Engineer: A glutamate on one helix of our target, the oxytetracycline polyketide synthase acyl carrier protein from Actinomycetes, is ringed by a nanobody's CDR2 loop. Both chains are numbered sequentially, without an antibody scheme.

Target: MTTRELLSLDDLRRILREAAGDDDTVDIDGDILDTPFVELGFDSLAILETVSRVSREFSVALPDEVVERCDTPRAFLEDVNRTLTGV

Starting nanobody: QVQLQESGGGLVQAGGSLRLSCAASGRTFSDYYMGWFRQAPGKEREFVATVSASGGFTVYADFVKGRFTLSRDNAKNMVYLQMNSLKPEDTAVYYCGARDISKTLRIGGDYDYWGQGTQVTVSS

Backbone model:
């Protein structure tokens, strides 16, 4: 049984900010779980950078397909955490 | 802000089956990891299983060994633990727990809300 720490929404918020820089026109502190990343103001490059940062911080290999299949923060968290738990 | 109520416990003979249910009341059930823990007399509470908020994956403790299946129905705000091939060592109070996905979760760690528990007794 793994006891590893999972990626939280608060973790994702922090990492998205790091990947996008200090763009304060984007509000990601609210209810963002079901809002597509593009509608939140993140393009594919920002999401690829986010995947890269998550991979490094959580020591997990994430395939590029994550960007294509995870349109929303909810889908992203689910997909990454499935990988982190090894299931 | 989430209230949890377990049901479905009881007395069963070894080799038998039980299905536990956890009814959640309150808003935003789909924003919670849902898990089952158990506590036998004189022992520490131990992790049984956790299902992701959308139901996309489930993590089981090693002692489950394919005997239990955890599922959720987000339309009905229900979580189910199907327990098969029960053994006397499965005797315990089973607790349903919920953890907000905004917070850090370690599998088997602290959850935010708990039910009162339901007793499962497996006779030999």
């Amino acid at each position: 049984m793994t006891t590893r720490e999972l990626l939280s929404l608060d973790d994702l918020r922090r990492i998205l900010r790091e990947a996008a820089g200090d763009d304060d026109t984007v509000d990601i502190d609210g209810d963002i779980l079901d809002t597509p990343f593009v509608e939140l103001g993140f393009d594919s490059l920002a999401i690829l950078e986010t995947v890269s940062r998550v991979s490094r911080e959580f020591s997990v290999a994430l395939p590029d397909e994550v960007v294509e299949r995870c349109d929303t923060p909810r889908a992203f968290l689910e997909d990454v955490n499935r990988t982190l738990t090894g299931v | 802000q989430v209230q949890l109520q377990e049901s479905g416990g009881g007395l069963v003979q070894a080799g038998g089956s039980l299905r536990l249910s956890c009814a959640a009341s309150g808003r935003t059930f789909s924003d919670y990891y849902m898990g089952w823990f158990r506590q036998a007399p004189g022992k520490e509470r131990e992790f049984v299983a956790t299902v992701s908020a959308s139901g996309g994956f489930t993590v089981y403790a090693d002692f489950v060994k394919g005997r239990f299946t955890l599922s959720r129905d987000n339309a009905k705000n229900m979580v189910y633990l199907q327990m098969n091939s029960l053994k006397p060592e499965d005797t315990a109070v089973y607790y349903c727990g919920a953890r907000d996905i905004s917070k850090t979760l370690r599998i088997g760690g602290d959850y935010d809300y708990w039910g009162q528990g339901t007793q499962v007794t497996v006779s030999s």

Analyst: That glutamate is the target's E78. CDR1 reaches nearby R74 and N81, while CDR3 follows the target's N-terminal stretch. Every structure and outcome here, however plausible, is computed rather than measured.

Engineer: The first trial is T58W/T104Q, with the starting design as the reference. In CDR2, T58 grazes the target's V87; in CDR3, T104 rests against its E5. Is binding impaired?

Analyst: Yes, severely, the predictions say. W58 still only grazes V87, while Q104 adds a hydrogen bond to E5 and the binder's I107 meets the target's L6. These contacts don't explain the loss.

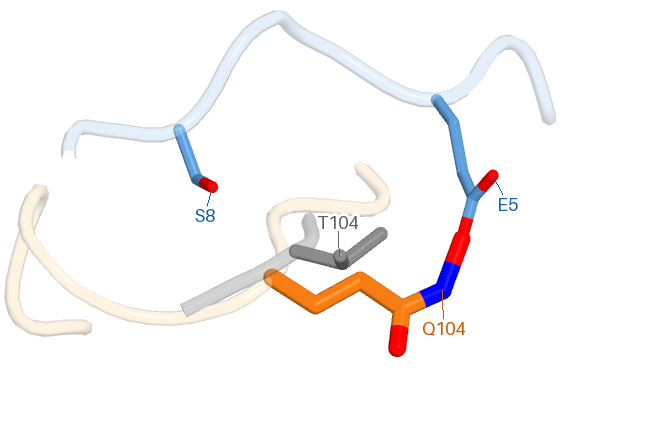
T104Q near the target's E5 and S8, with the old side chain gray, the new one orange and target residues blue. Dashes in these pictures mark polar contacts in a single prediction; a bond that most other predictions lack is treated as absent in the text.

Engineer: The binder's S54 and the backbone of G56 both hydrogen-bond to the target's E78. Does S54Y/G56D make it less effective?

Analyst: Far less effective, as modelled. The pose changes: Y54 lies against the target's R56, and D56 pairs with that arginine and bonds to the target's S52. A bulky ring and a negative charge probably fit poorly around E78.

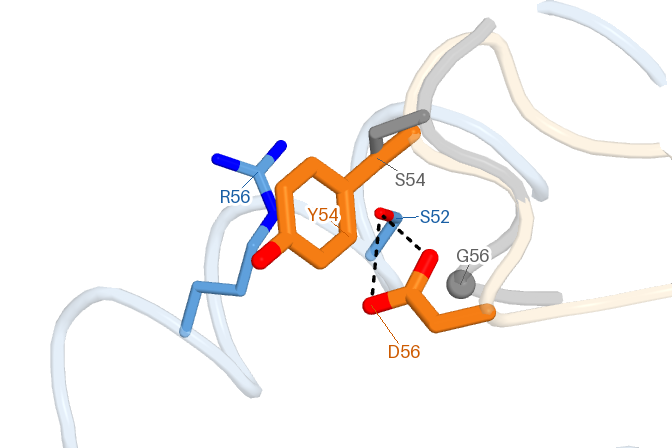
G56D and S54Y by the target's S52 and R56, with the old binder laid onto the new pose.

Engineer: In CDR1, D31 forms a salt bridge with the target's R74; in CDR2, G55 skims its E78. Does D31E/G55F weaken the interaction?

Analyst: Yes, the predicted interaction weakens greatly, and no reliable pose emerges. Glutamate keeps the charge but lengthens the reach, and phenylalanine may crowd the turn. Either could be responsible.

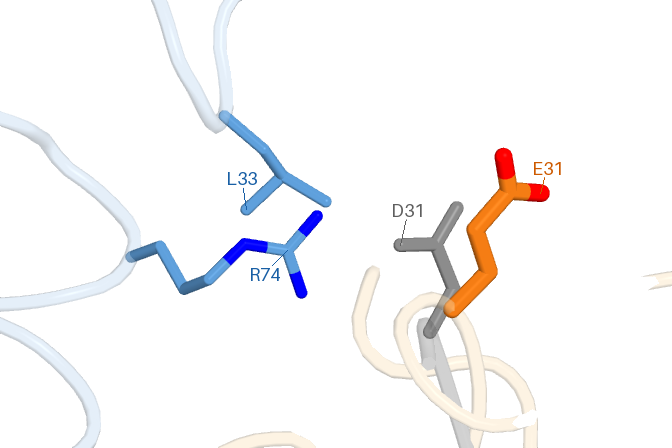
D31E near the target's L33 and R74.

Engineer: In CDR3, S102 brushes the target's S8, L9 and D10, and T104 touches its E5. What happens with S102L/T104K?

Analyst: Predicted binding drops sharply, with no dependable placement. Lysine looks like a partner for E5, but these longer side chains may disturb how the loop lies along the target.

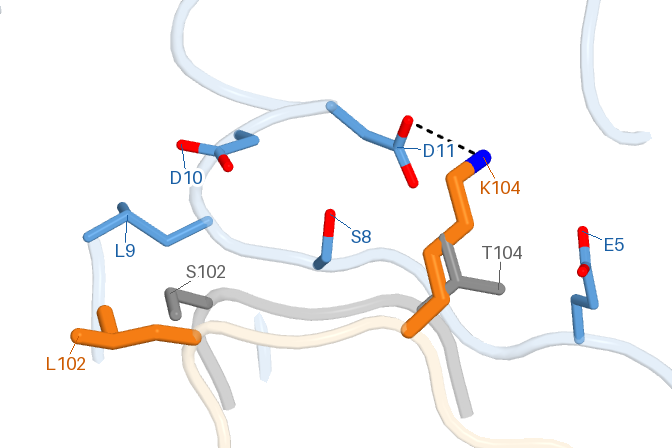
T104K and S102L near the target's E5, S8, L9, D10 and D11.

Engineer: The binder's G55 skims the target's E78, and V59 leans on its T85. Claim: G55H/V59K binds better than the reference. Agree?

Analyst: Disagree; it is expected to bind far worse, and its pose is uncertain. Both rings tried at 55 accompany a lost pose, so the turn may need glycine, though neither comes alone.

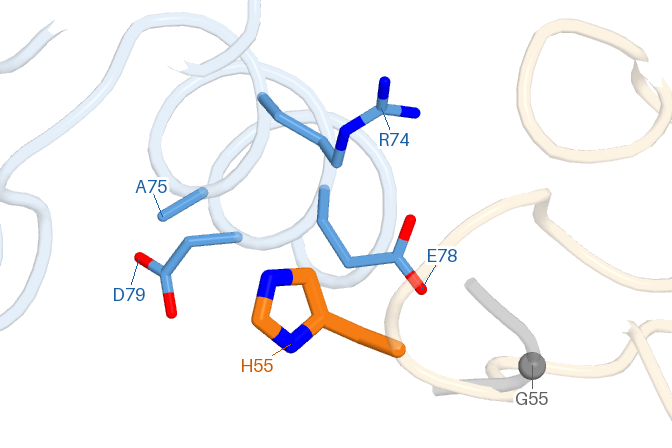
G55H laid onto the earlier pose, near the target's R74, A75, E78 and D79.

Engineer: In CDR3, T104 touches the target's E5, and I107 lightly meets its T2, R4 and L6. How does T104R/I107R compare in affinity?

Analyst: It falls far short in the predictions, without a settled pose. Position 107 loses a hydrophobic side chain near L6 and gains a positive charge near R4, which may outweigh any attraction to E5.

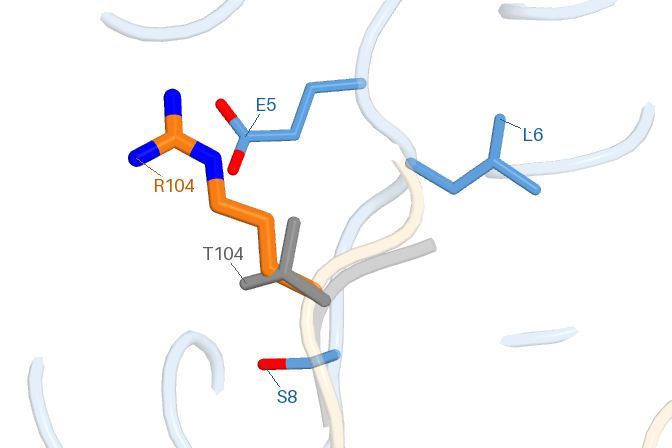
T104R laid onto the earlier pose, near the target's E5, L6 and S8.

Engineer: In CDR1, Y33 contacts the target's L6 and hydrogen-bonds to its N81; in CDR2, S52 bonds to its E78. Is binding impaired by Y33L/S52F?

Analyst: No, predicted binding is roughly preserved, and the reference stays. Leucine makes no lasting contact, but F52 now sits against L6 and N81, so one ring seems to replace another. Contacts with E78 are reshuffled, and the binder's D31 nears the target's like-charged D31.

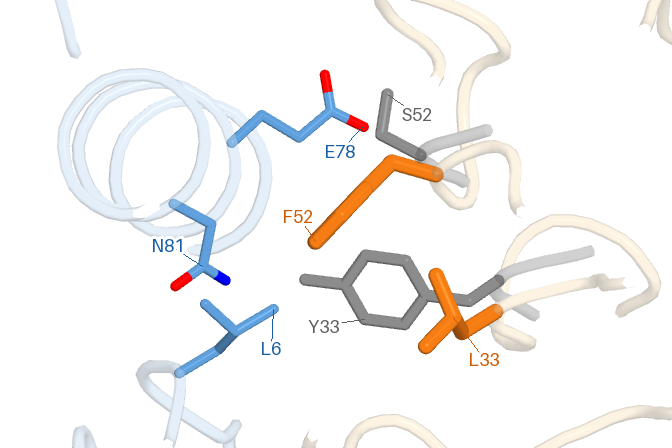
S52F and Y33L by the target's L6, E78 and N81.

Engineer: In CDR2, A53 hardly reaches the target's E78; in CDR3, L105 pairs backbone to backbone with its L6. Does A53S/L105I make the binder less effective?

Analyst: No, it is predicted to be more effective and becomes the reference. S53 bonds to E78 through both backbone and hydroxyl. I105 keeps the pairing and nestles against L6, as does I107, while the binder's S102 gains a backbone bond with the target's D10. Either edit may help, and the branched isoleucine plausibly suits an extended strand.

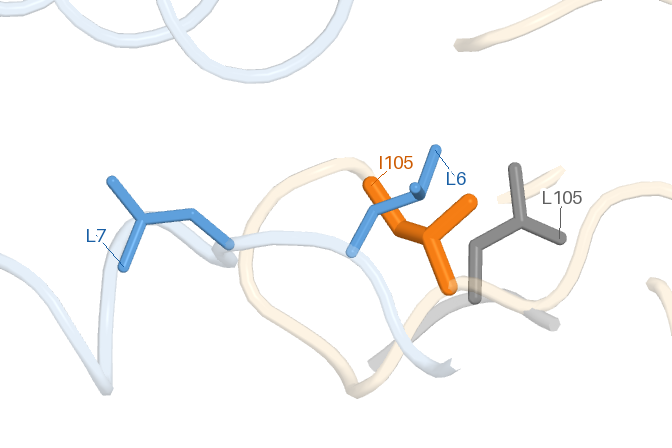
L105I beside the target's L6 and L7.

Engineer: The binder's S54 touches the target's E78, and both it and G56 offer that residue backbone hydrogen bonds. Does S54T/G56S weaken the interaction?

Analyst: No, the modelled interaction tightens, and both edits carry forward. T54 bonds to E78 through backbone and hydroxyl while contacting the target's R74, and S56 bonds to E78 too. Small hydrogen-bond donors appear to suit the carboxylate. The binder's R106 also gains a salt bridge with the target's E5.

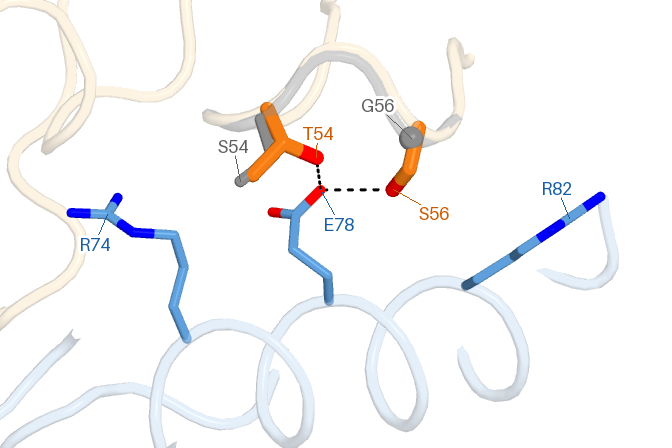
S54T and G56S by the target's R74, E78 and R82.

Engineer: So the binder's S56 holds E78, and R106 lies against E5 with that salt bridge. What happens with S56N/R106S?

Analyst: Computed binding goes down steeply. N56 still touches E78 but bonds to the target's R82 instead, and S106 only skims its T3 and R4. Giving up polar links to both glutamates probably costs more than the new bond repays.

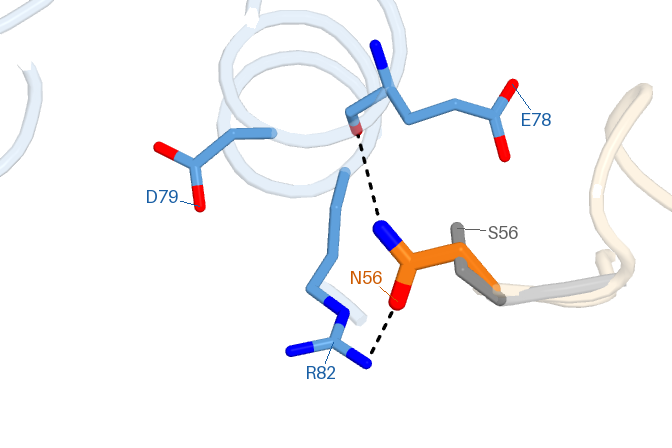
S56N by the target's E78, D79 and R82.

Engineer: The binder's S53 bonds to the target's E78, and S102 pairs with its D10 backbone. Claim: S53D/S102A binds better. Agree?

Analyst: Disagree; it is predicted to bind worse. A102 keeps the pairing and adds a backbone bond to the target's S8. D53 forms a salt bridge with the target's R74 but abandons E78, and T54 loses its backbone bond there. An acid likely disrupts the donors around E78.

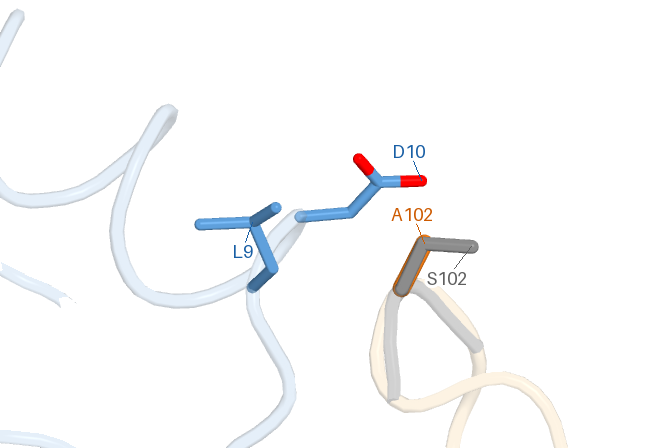
S102A beside the target's L9 and D10.

Engineer: The binder's Y33 meets the target's L6 and N81, while I105 pairs with and rests against L6. How does Y33R/I105T compare?

Analyst: Its predicted affinity falls far below the reference, with no trustworthy pose. Both replacements are more polar, so L6 may lose its hydrophobic cover, and this time no ring at 52 compensates.

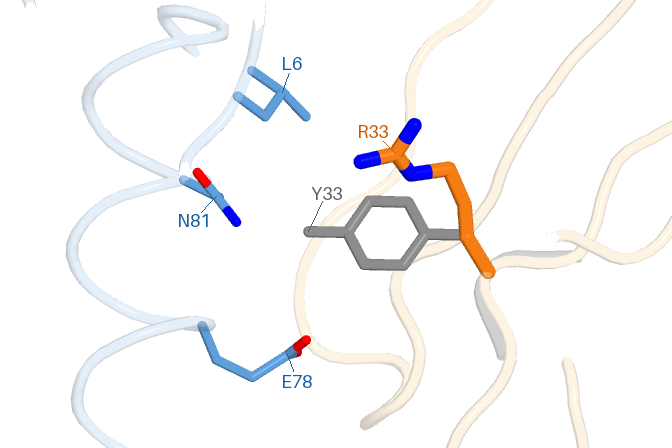
Y33R laid onto the earlier pose, near the target's L6, E78 and N81.

Engineer: Y33 has those same contacts, and the binder's T54 touches the target's R74 and bonds to its E78. Is binding impaired by Y33H/T54S?

Analyst: Yes, heavily in the predictions, and the placement becomes unreliable. Serine at 54 supports a pose in earlier designs, so suspicion falls on histidine, which is shorter and more polar than tyrosine.

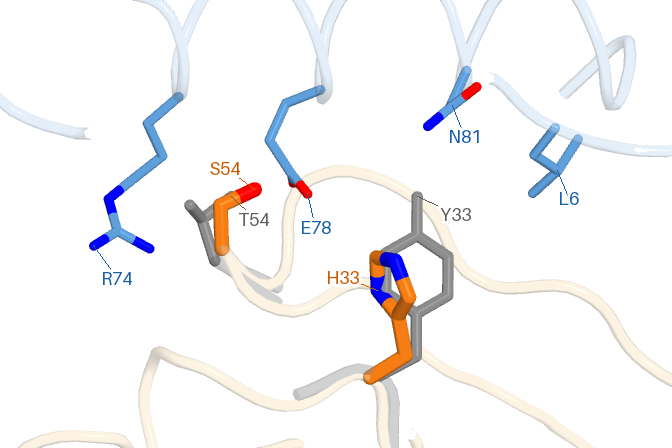
Y33H and T54S laid onto the earlier pose, near the target's L6, R74, E78 and N81.

Engineer: In CDR2, F57 spreads across the target's N81, R82, T85 and V87, while T104 touches its E5. Does F57Q/T104H make the binder less effective?

Analyst: Much less effective, as computed, with no clear pose. Glutamine probably can't replace that broad aromatic surface. However, every replacement at 104 also accompanies a large drop, so the blame is uncertain.

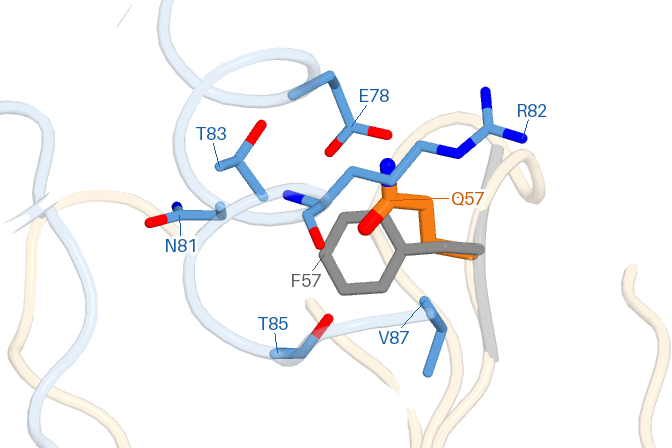
F57Q laid onto the earlier pose, near the target's E78, N81, R82, T83, T85 and V87.

Engineer: In CDR3, R99 has no consistent target contact, and S102 pairs with the target's D10 backbone. Does R99I/S102V weaken the interaction?

Analyst: No, it is predicted to tighten, making this the reference. I99 also stays clear of the target, but V102 pairs with both L9 and D10. The binder's K103 and I105 gain contacts with the target's S8, though T104 leaves E5. Valine may favor the extended backbone, and I99 could help indirectly.

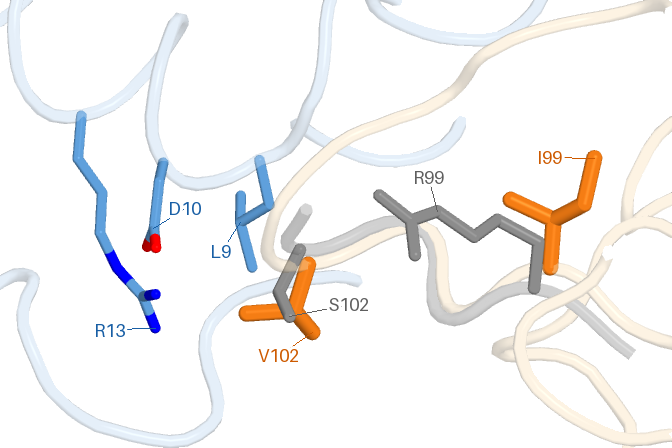
S102V and R99I near the target's L9, D10 and R13.

Engineer: The binder's S53 bonds to the target's E78, and V102 pairs with its L9 and D10. What happens with S53W/V102S?

Analyst: Expected binding plunges. W53 lies against the target's L33, R74 and L77 but gives up the E78 bonds, T54 leaves R74, and S102 pairs only with D10. The added surface apparently can't repay those losses.

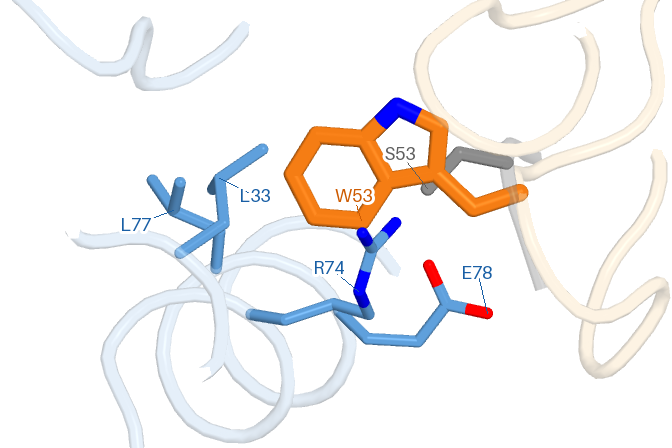
S53W by the target's L33, R74, L77 and E78.

Engineer: Which design is best overall?

Analyst: The one carrying A53S/S54T/G56S/R99I/S102V/L105I. It is predicted to bind far better than the start, with a confidently modelled interface.

Its sequence: QVQLQESGGGLVQAGGSLRLSCAASGRTFSDYYMGWFRQAPGKEREFVATVSSTGSFTVYADFVKGRFTLSRDNAKNMVYLQMNSLKPEDTAVYYCGAIDIVKTIRIGGDYDYWGQGTQVTVSS

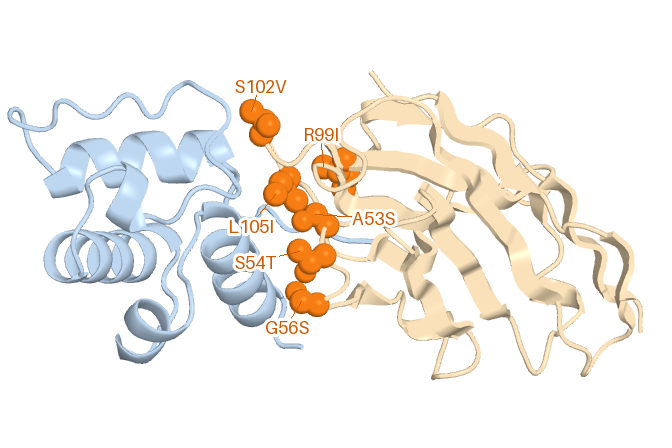
The final complex, with the target pale blue, the binder pale orange and the side chains that differ from the start as orange spheres.

Engineer: What does this target want from a binder?

Analyst: The predictions favor small hydroxyl side chains around the target's E78, supplied by the binder's S52, S53, T54 and S56, with glycine kept at 55. Beside them, the binder's D31 pairs with the target's R74, Y33 bonds to its N81, and F57 covers the surface running out to T85 and V87.

They also favor a CDR3 that pairs backbone to backbone with the target's R4, L6, L9 and D10. Branched hydrophobic residues at binder positions 101, 102, 105 and 107 suit that role, with arginine at 106 against the target's E5.

They disfavor acids or bulky rings at binder positions 53 to 56, longer side chains at 104, and polar replacements for the residues covering the target's L6. Since the edits all come in pairs, these preferences for individual positions remain inferences.